Design review of a minibinder against a bacterial oxidoreductase

The target was a bacterial oxidoreductase, or possibly one domain of it, with the sequence: MPNIIKQGQVRPDDWNLLRQDENGQLPETAAGGNVIVPLSDWLERRAFWRSHAARVGVWLGPDDEPARLLADLPELELIAVDFPAFTDGRGYSHARLLRERYGYRGELRAIGDVWQDLLHSMAQVGFDAFAIKDGKTLESSLDGFNTFSENYQATVLNPLPLFRRRVTSP

The starting design was a 70-residue minibinder: GALEELIRIMEEAGAEEATEAVAEALRRLGDEDAVKKYVEIFKAMESLENRREATRILAEQIGEELRALQ

Folding the sequences together gives this model.
């Protein structure tokens, strides 16, 4: 099972990212699994994914509009943003819109061409989970993140929103 | 309850027509957990203008969702 950086820690990634092939089709995999589907397929087949997947998330490409998910935000525990190239800045704008303009408080995951050097910048716009692309070990990538995290936690990251809060009282 | 709180938030942002549409749709959908999540989502928006715009977008999208359920 692949790993992901989340909340400053390496964790198993229980999510299957589904990408359309050359013909625009998704794999017929992961019935009963946790899947991250492209925005266009989600918008077309919400009912299918709600009934077919164990958990469903949505990923946005650079040309996708985050506003299209506003009504869906309460049910989406995970939104991923794809970086086709590490130099592509559009994903930063998507994350900022989701957090600041649309108030999304679920997991916001950076996927695609995501490198250790970028984690601080991504966290600043609201990403809180990172699928590192390169062959670096996740421990090596985590060491870089923890260095930035000392400064980052002092400046940017806030506590999770209410619907992620655990009840600790009787 | 949560729906009254959401209505207050959206009305405070100045989106009166869109607020009524959202409120009516949410009453018909009857999902109290979703309404509570919308409250937290709207509180996390940075400005009244963002809340106003989001209310207008939400009114349109929830109307489409309600029609799809019928």
């Amino acid at each position: 099972m692949p790993n992901i950086i989340k909340q400053g820690q390496v964790r198993p990634d229980d999510w299957n990212l589904l990408r359309q092939d050359e013909n625009g089709q998704l794999p017929e995999t992961a019935a009963g699994g946790n899947v991250i589907v492209p925005l266009s397929d989600w918008l077309e087949r919400r009912a299918f994914w709600r009934s077919h997947a164990a958990r469903v998330g949505v990923w946005l490409g650079p040309d996708d509009e985050p506003a299209r998910l506003l009504a869906d935000l309460p049910e989406l525990e995970l939104i991923a943003v794809d970086f086709p190239a590490f130099t592509d800045g559009r994903g930063y704008s998507h994350a900022r819109l989701l957090r600041e303009r649309y108030g999304y408080r679920g997991e916001l995951r950076a996927i695609g061409d995501v490198w250790q050097d970028l984690l601080h910048s991504m966290a600043q716009v609201g990403f809180d989970a990172f699928a590192i692309k390169d062959g670096k070990t996740l421990e090596s990538s985590l060491d870089g993140f923890n260095t930035f995290s000392e400064n980052y936690q002092a400046t940017v990251l806030n506590p999770l929103p209410l619907f992620r809060r655990r009840v600790t009282s009787p | 309850g949560a729906l009254e709180e959401l209505i207050r938030i959206m009305e405070e942002a100045g989106a009166e027509e869109a607020t009524e549409a959202v409120a009516e749709a949410l009453r018909r959908l009857g999902d109290e957990d979703a309404v509570k999540k919308y409250v937290e989502i709207f509180k996390a928006m940075e400005s009244l203008e963002n809340r106003r715009e989001a209310t207008r977008i939400l009114a349109e999208q929830i109307g489409e969702e309600l029609r799809a359920l019928q």

All structures and outcomes here came from computed predictions of the interface, and none was measured.

The first design, A44D, ranked far worse than the start. Ala44, in the binder's third helix, had rested against Gly103 in a target loop, and with aspartate the binder could not be placed reliably. Burying a charge beside that loop's backbone may have been too costly.

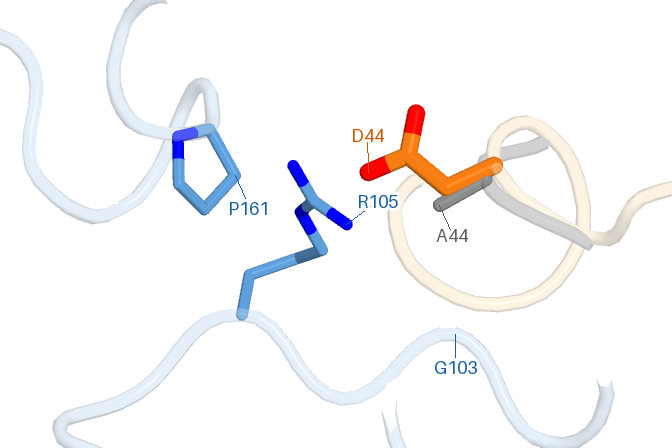
A44D overlaid on the earlier pose, with the old side chain in gray, the new one in orange and target Gly103, Arg105 and Pro161 in blue. In every panel, a dashed line is a polar contact in that particular model; the text follows the consensus of the predictions, so the two can differ.

I41W, in the same helix, brought a large predicted loss. Ile41 had nestled among target Leu73, Pro74 and Gly103, whereas tryptophan gave no dependable model of the complex. Its ring was probably too bulky for the space.

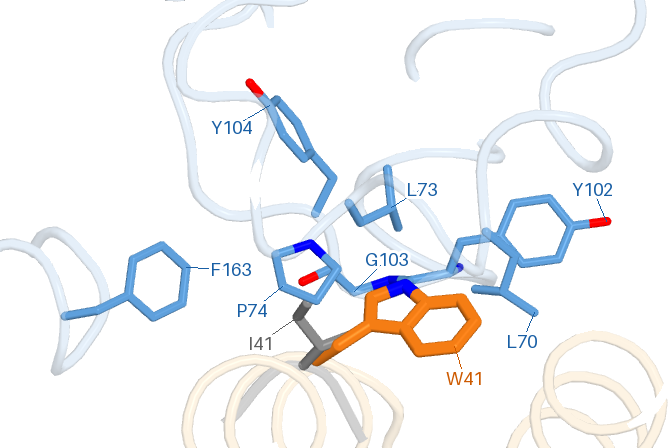
I41W overlaid on the earlier pose, near target Leu73, Pro74 and Gly103.

A44N outperformed the start in silico and became the incumbent. Asparagine kept the contact with target Gly103, added a hydrogen bond to its backbone and reached target Arg105. Asparagine and aspartate are similar in size, so the likely advantage was a neutral amide able to donate a hydrogen bond.

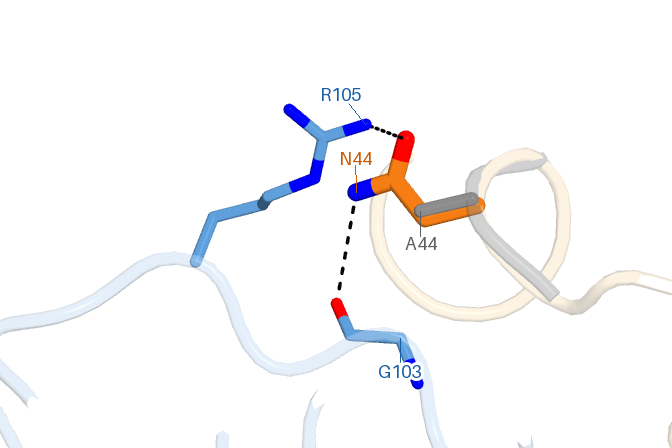
A44N beside target Gly103 and Arg105.

Y38T was far inferior to the incumbent by the score. Tyr38, in the third helix, had lain against target Ala71 and Pro74 and hydrogen-bonded to the Ala71 backbone. Threonine left the binding mode uncertain, presumably because its hydroxyl sat on too short a side chain and no ring remained to cover the surface.

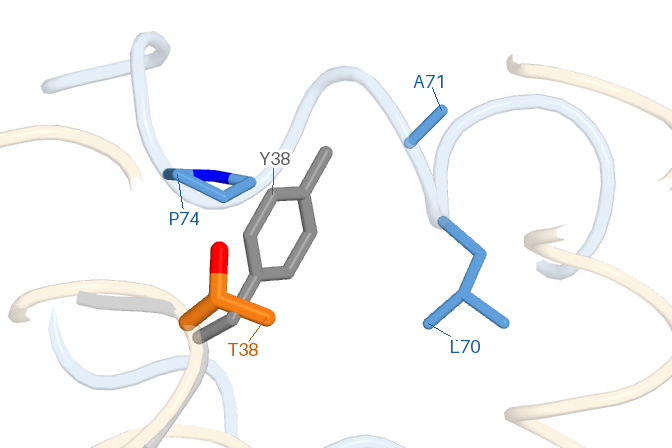
Y38T with target Leu70, Ala71 and Pro74.

M45I ranked about level with the incumbent and was not adopted. From the loop after the binder's third helix, methionine and isoleucine both touched target Arg101 and Tyr102, so the exchange brought no new partner.

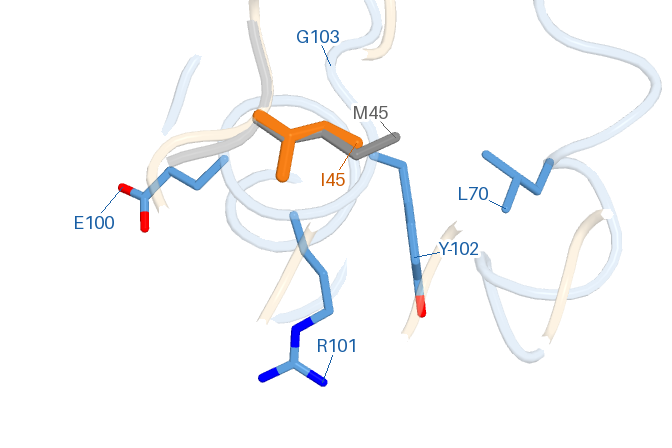
M45I near target Arg101 and Tyr102.

Predicted affinity decreased with E65D. Glu65, in the fourth helix, had formed a salt bridge with target Arg50 while lying near the like charge of target Asp72. The shorter aspartate paired with target Arg46 instead, apparently a less useful arrangement, although the contacts did not show why.

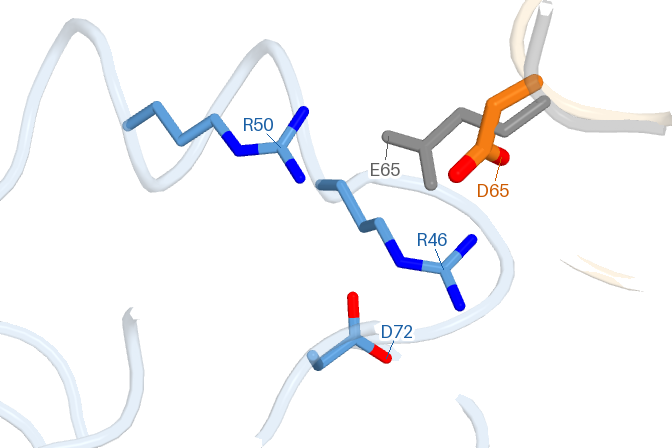
E65D among target Arg46, Arg50 and Asp72.

N50E underperformed by a wide margin in silico. Asn50, in the fourth helix, had leaned on target Arg101, and the glutamate design yielded no trustworthy placement. An acid might seem suited to an arginine, but the neighboring target Glu100 may have repelled it.

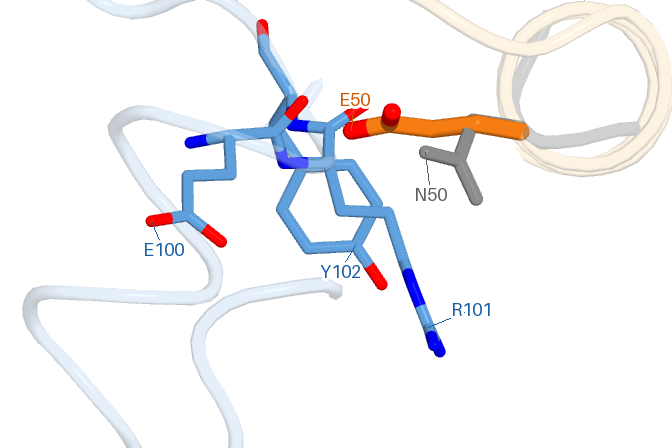
N50E overlaid on the earlier pose, near target Glu100, Arg101 and Tyr102.

E65R gave a predicted gain and joined A44N in the incumbent. Reversing the charge gave up the salt bridge to target Arg50, now a nearby like charge, for bridges to target Asp72 and Glu75 and a hydrogen bond to the target backbone at Ala71. This patch carried both charges, and engaging its acids appeared to be worth some repulsion.

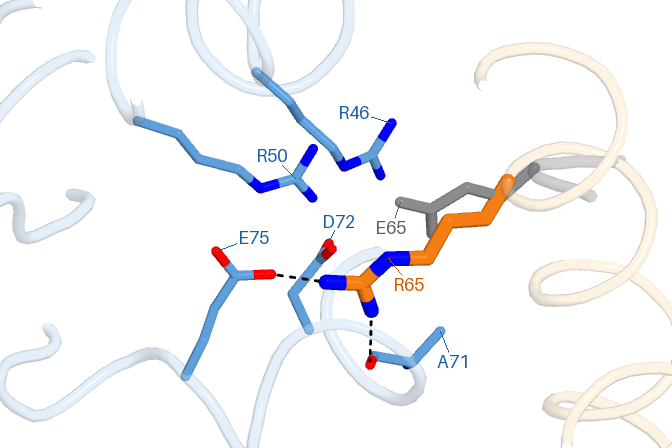
E65R with target Arg50, Ala71, Asp72 and Glu75.

Against that incumbent, R65W ranked much worse. Tryptophan merely lay against target Ala71, without the arginine's salt bridges or backbone hydrogen bond. A large aromatic surface seemed a poor substitute for polar interactions in such charged surroundings.

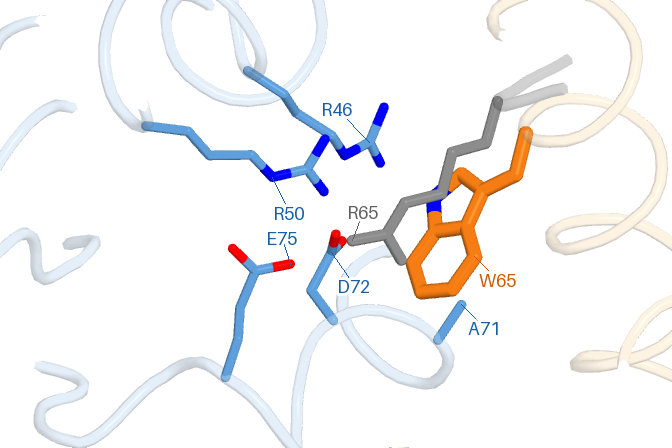
R65W near target Ala71, Asp72 and Glu75.

Q61V sharply decreased predicted affinity. From the fourth helix, Gln61 had hydrogen-bonded to the target backbone at Ala67, Leu70 and Ala71 while touching Arg68 and Ala71. Valine is short and has no polar side-chain group, which could explain why no convincing complex emerged.

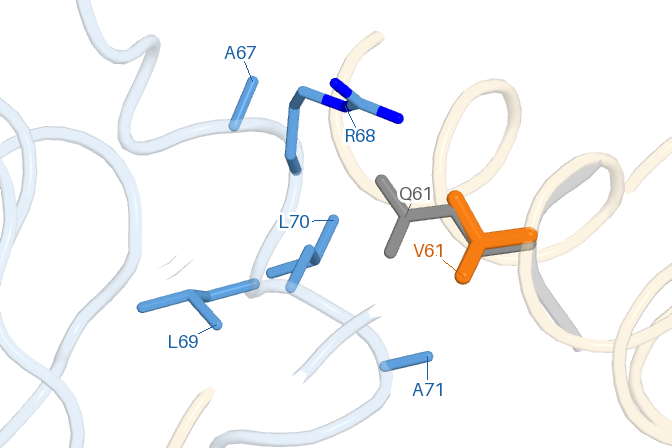
Q61V overlaid on the earlier pose, beside target residues Ala67 through Ala71.

The K37I design was markedly inferior by the score. Lys37, in the third helix, had both rested on target Pro74 and hydrogen-bonded to its backbone. With isoleucine the docking was unresolved, suggesting that hydrophobic bulk could not replace the lysine's reach and polar tip.

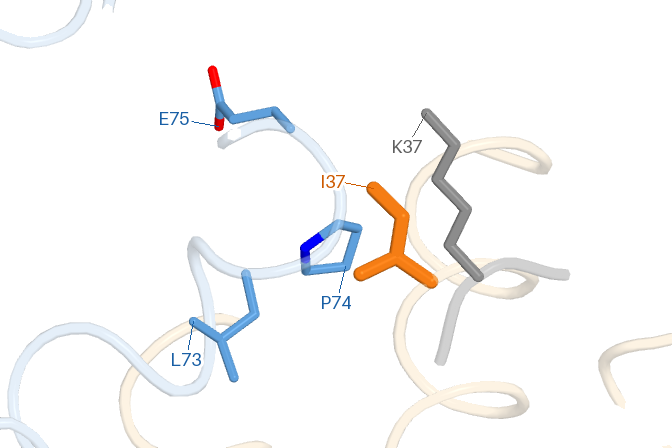
K37I overlaid on the earlier pose, near target Leu73, Pro74 and Glu75.

N50W produced a steep predicted loss. Tryptophan contacted target Arg101 just as asparagine had, so the contacts did not explain the result. Taken with N50E, it hinted that the position suited a small, neutral side chain.

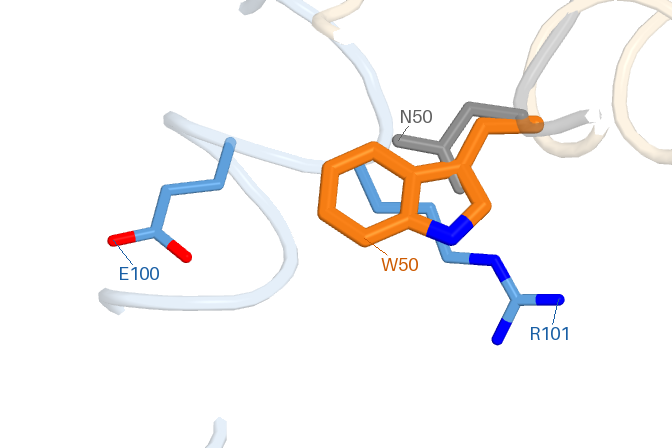
N50W beside target Glu100 and Arg101.

M45I, tried again with Arg65 now present, was superior by the score and was carried forward. In this incumbent Met45 had touched only target Tyr102, while isoleucine reached Arg101 as well. The added packing may have outweighed the loss of a backbone hydrogen bond between binder Glu46 and target Glu100. In the earlier comparison methionine already touched both residues, which may be why the same mutation made no real difference then.

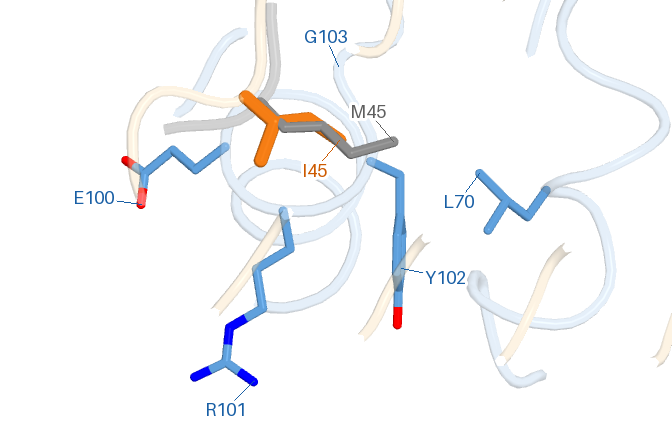
M45I with target Glu100, Arg101 and Tyr102.

I41D ranked far worse than the new incumbent. The isoleucine's seat on target Leu73, Pro74 and Gly103 was largely nonpolar, and aspartate left no credible bound arrangement. Together with I41W, this suggested a site that needed both hydrophobic character and moderate size.

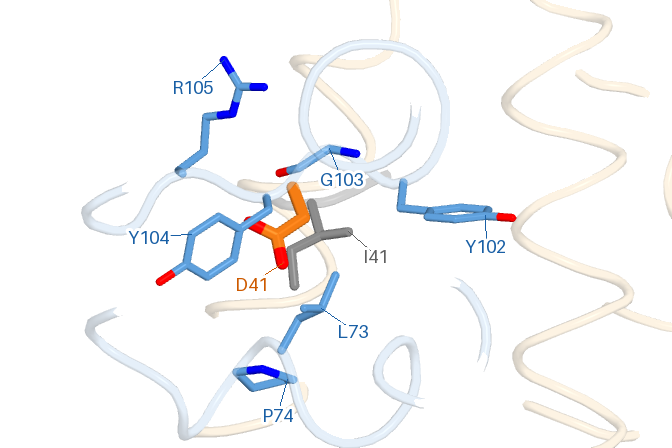
I41D among target Leu73, Pro74 and Gly103.

L58M underperformed heavily in silico. Leu58, in the fourth helix, had sat against target Ala71, but methionine only grazed target Leu70. Elsewhere, binder Glu46 regained its contact and backbone bond with target Glu100, while binder Asn44 lost its bond to target Gly103. Binder Arg65 also stopped packing against target Ala71 and no longer lay near target Arg46. Such scattered changes suggested that a seemingly conservative mutation had shifted the binder's seating.

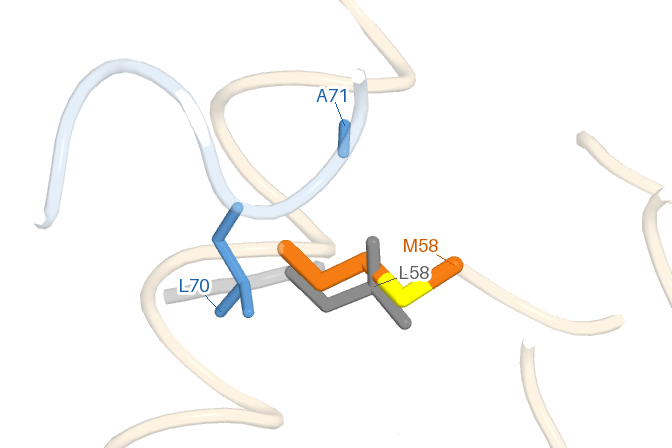
L58M beside target Leu70 and Ala71.

With I57T, predicted affinity decreased greatly. Both side chains met target Leu70 from the fourth helix, but threonine is smaller and more polar, and probably matched the leucine less well. Binder Asn44 lost its hydrogen bond to target Gly103. A new hydrogen bond from binder Asn50 to target Arg101 and a contact from binder Leu58 to target Leu70 apparently did not compensate.

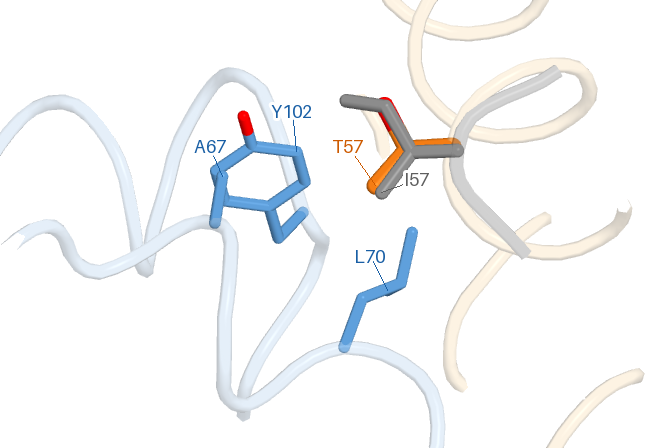
I57T with target Ala67, Leu70 and Tyr102.

Y38L led to a large predicted loss. Leucine kept the contact with target Pro74 but neither touched nor bonded to target Ala71. The binder also lost the hydrogen bonds from Asn44 and Arg65 to the target backbone, along with the contact between Gln61 and target Arg68. Since neither threonine nor leucine could stand in for tyrosine, its long ring and hydroxyl were probably useful in combination.

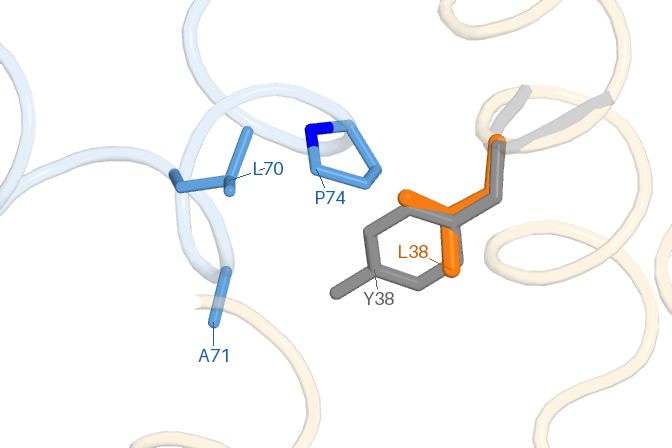
Y38L near target Leu70, Ala71 and Pro74.

The best design overall was A44N/M45I/E65R, which ranked far better than the start and had a confidently predicted interface. Its sequence was: GALEELIRIMEEAGAEEATEAVAEALRRLGDEDAVKKYVEIFKNIESLENRREATRILAEQIGERLRALQ

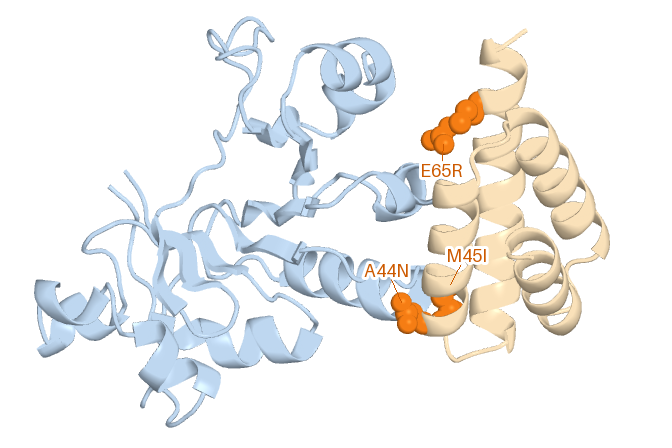
The whole final complex, with the target in pale blue, the binder in pale orange and the side chains of A44N/M45I/E65R as orange spheres.

The predictions favored a binder that covered the target from Ala67 to Glu75 and from Arg101 to Arg105, with side chains that hydrogen-bonded to its backbone. Binder Lys37 bonded to target Pro74, Tyr38 to Ala71, Asn44 to Gly103, and Gln61 to Ala67, Leu70 and Ala71. Around these, the models preferred branched hydrophobic side chains, with binder Ile41 on target Leu73, Pro74 and Gly103, Ile57 on Leu70, and Leu58 on Ala71. Arginine ranked best at binder position 65, facing target Asp72 and Glu75. Isoleucine at binder position 45, against target Arg101 and Tyr102, was favored only once that arginine was present.

The predictions disfavored acids at binder positions 41, 44 and 50, and tryptophan at 41, 50 and 65, leaving the small, neutral asparagine as the preferred residue at 50. They also argued against a shorter acid at 65, against shortening the hydrogen-bonding side chains at 37, 38 and 61, and against even the mild exchanges to threonine at 57 and methionine at 58.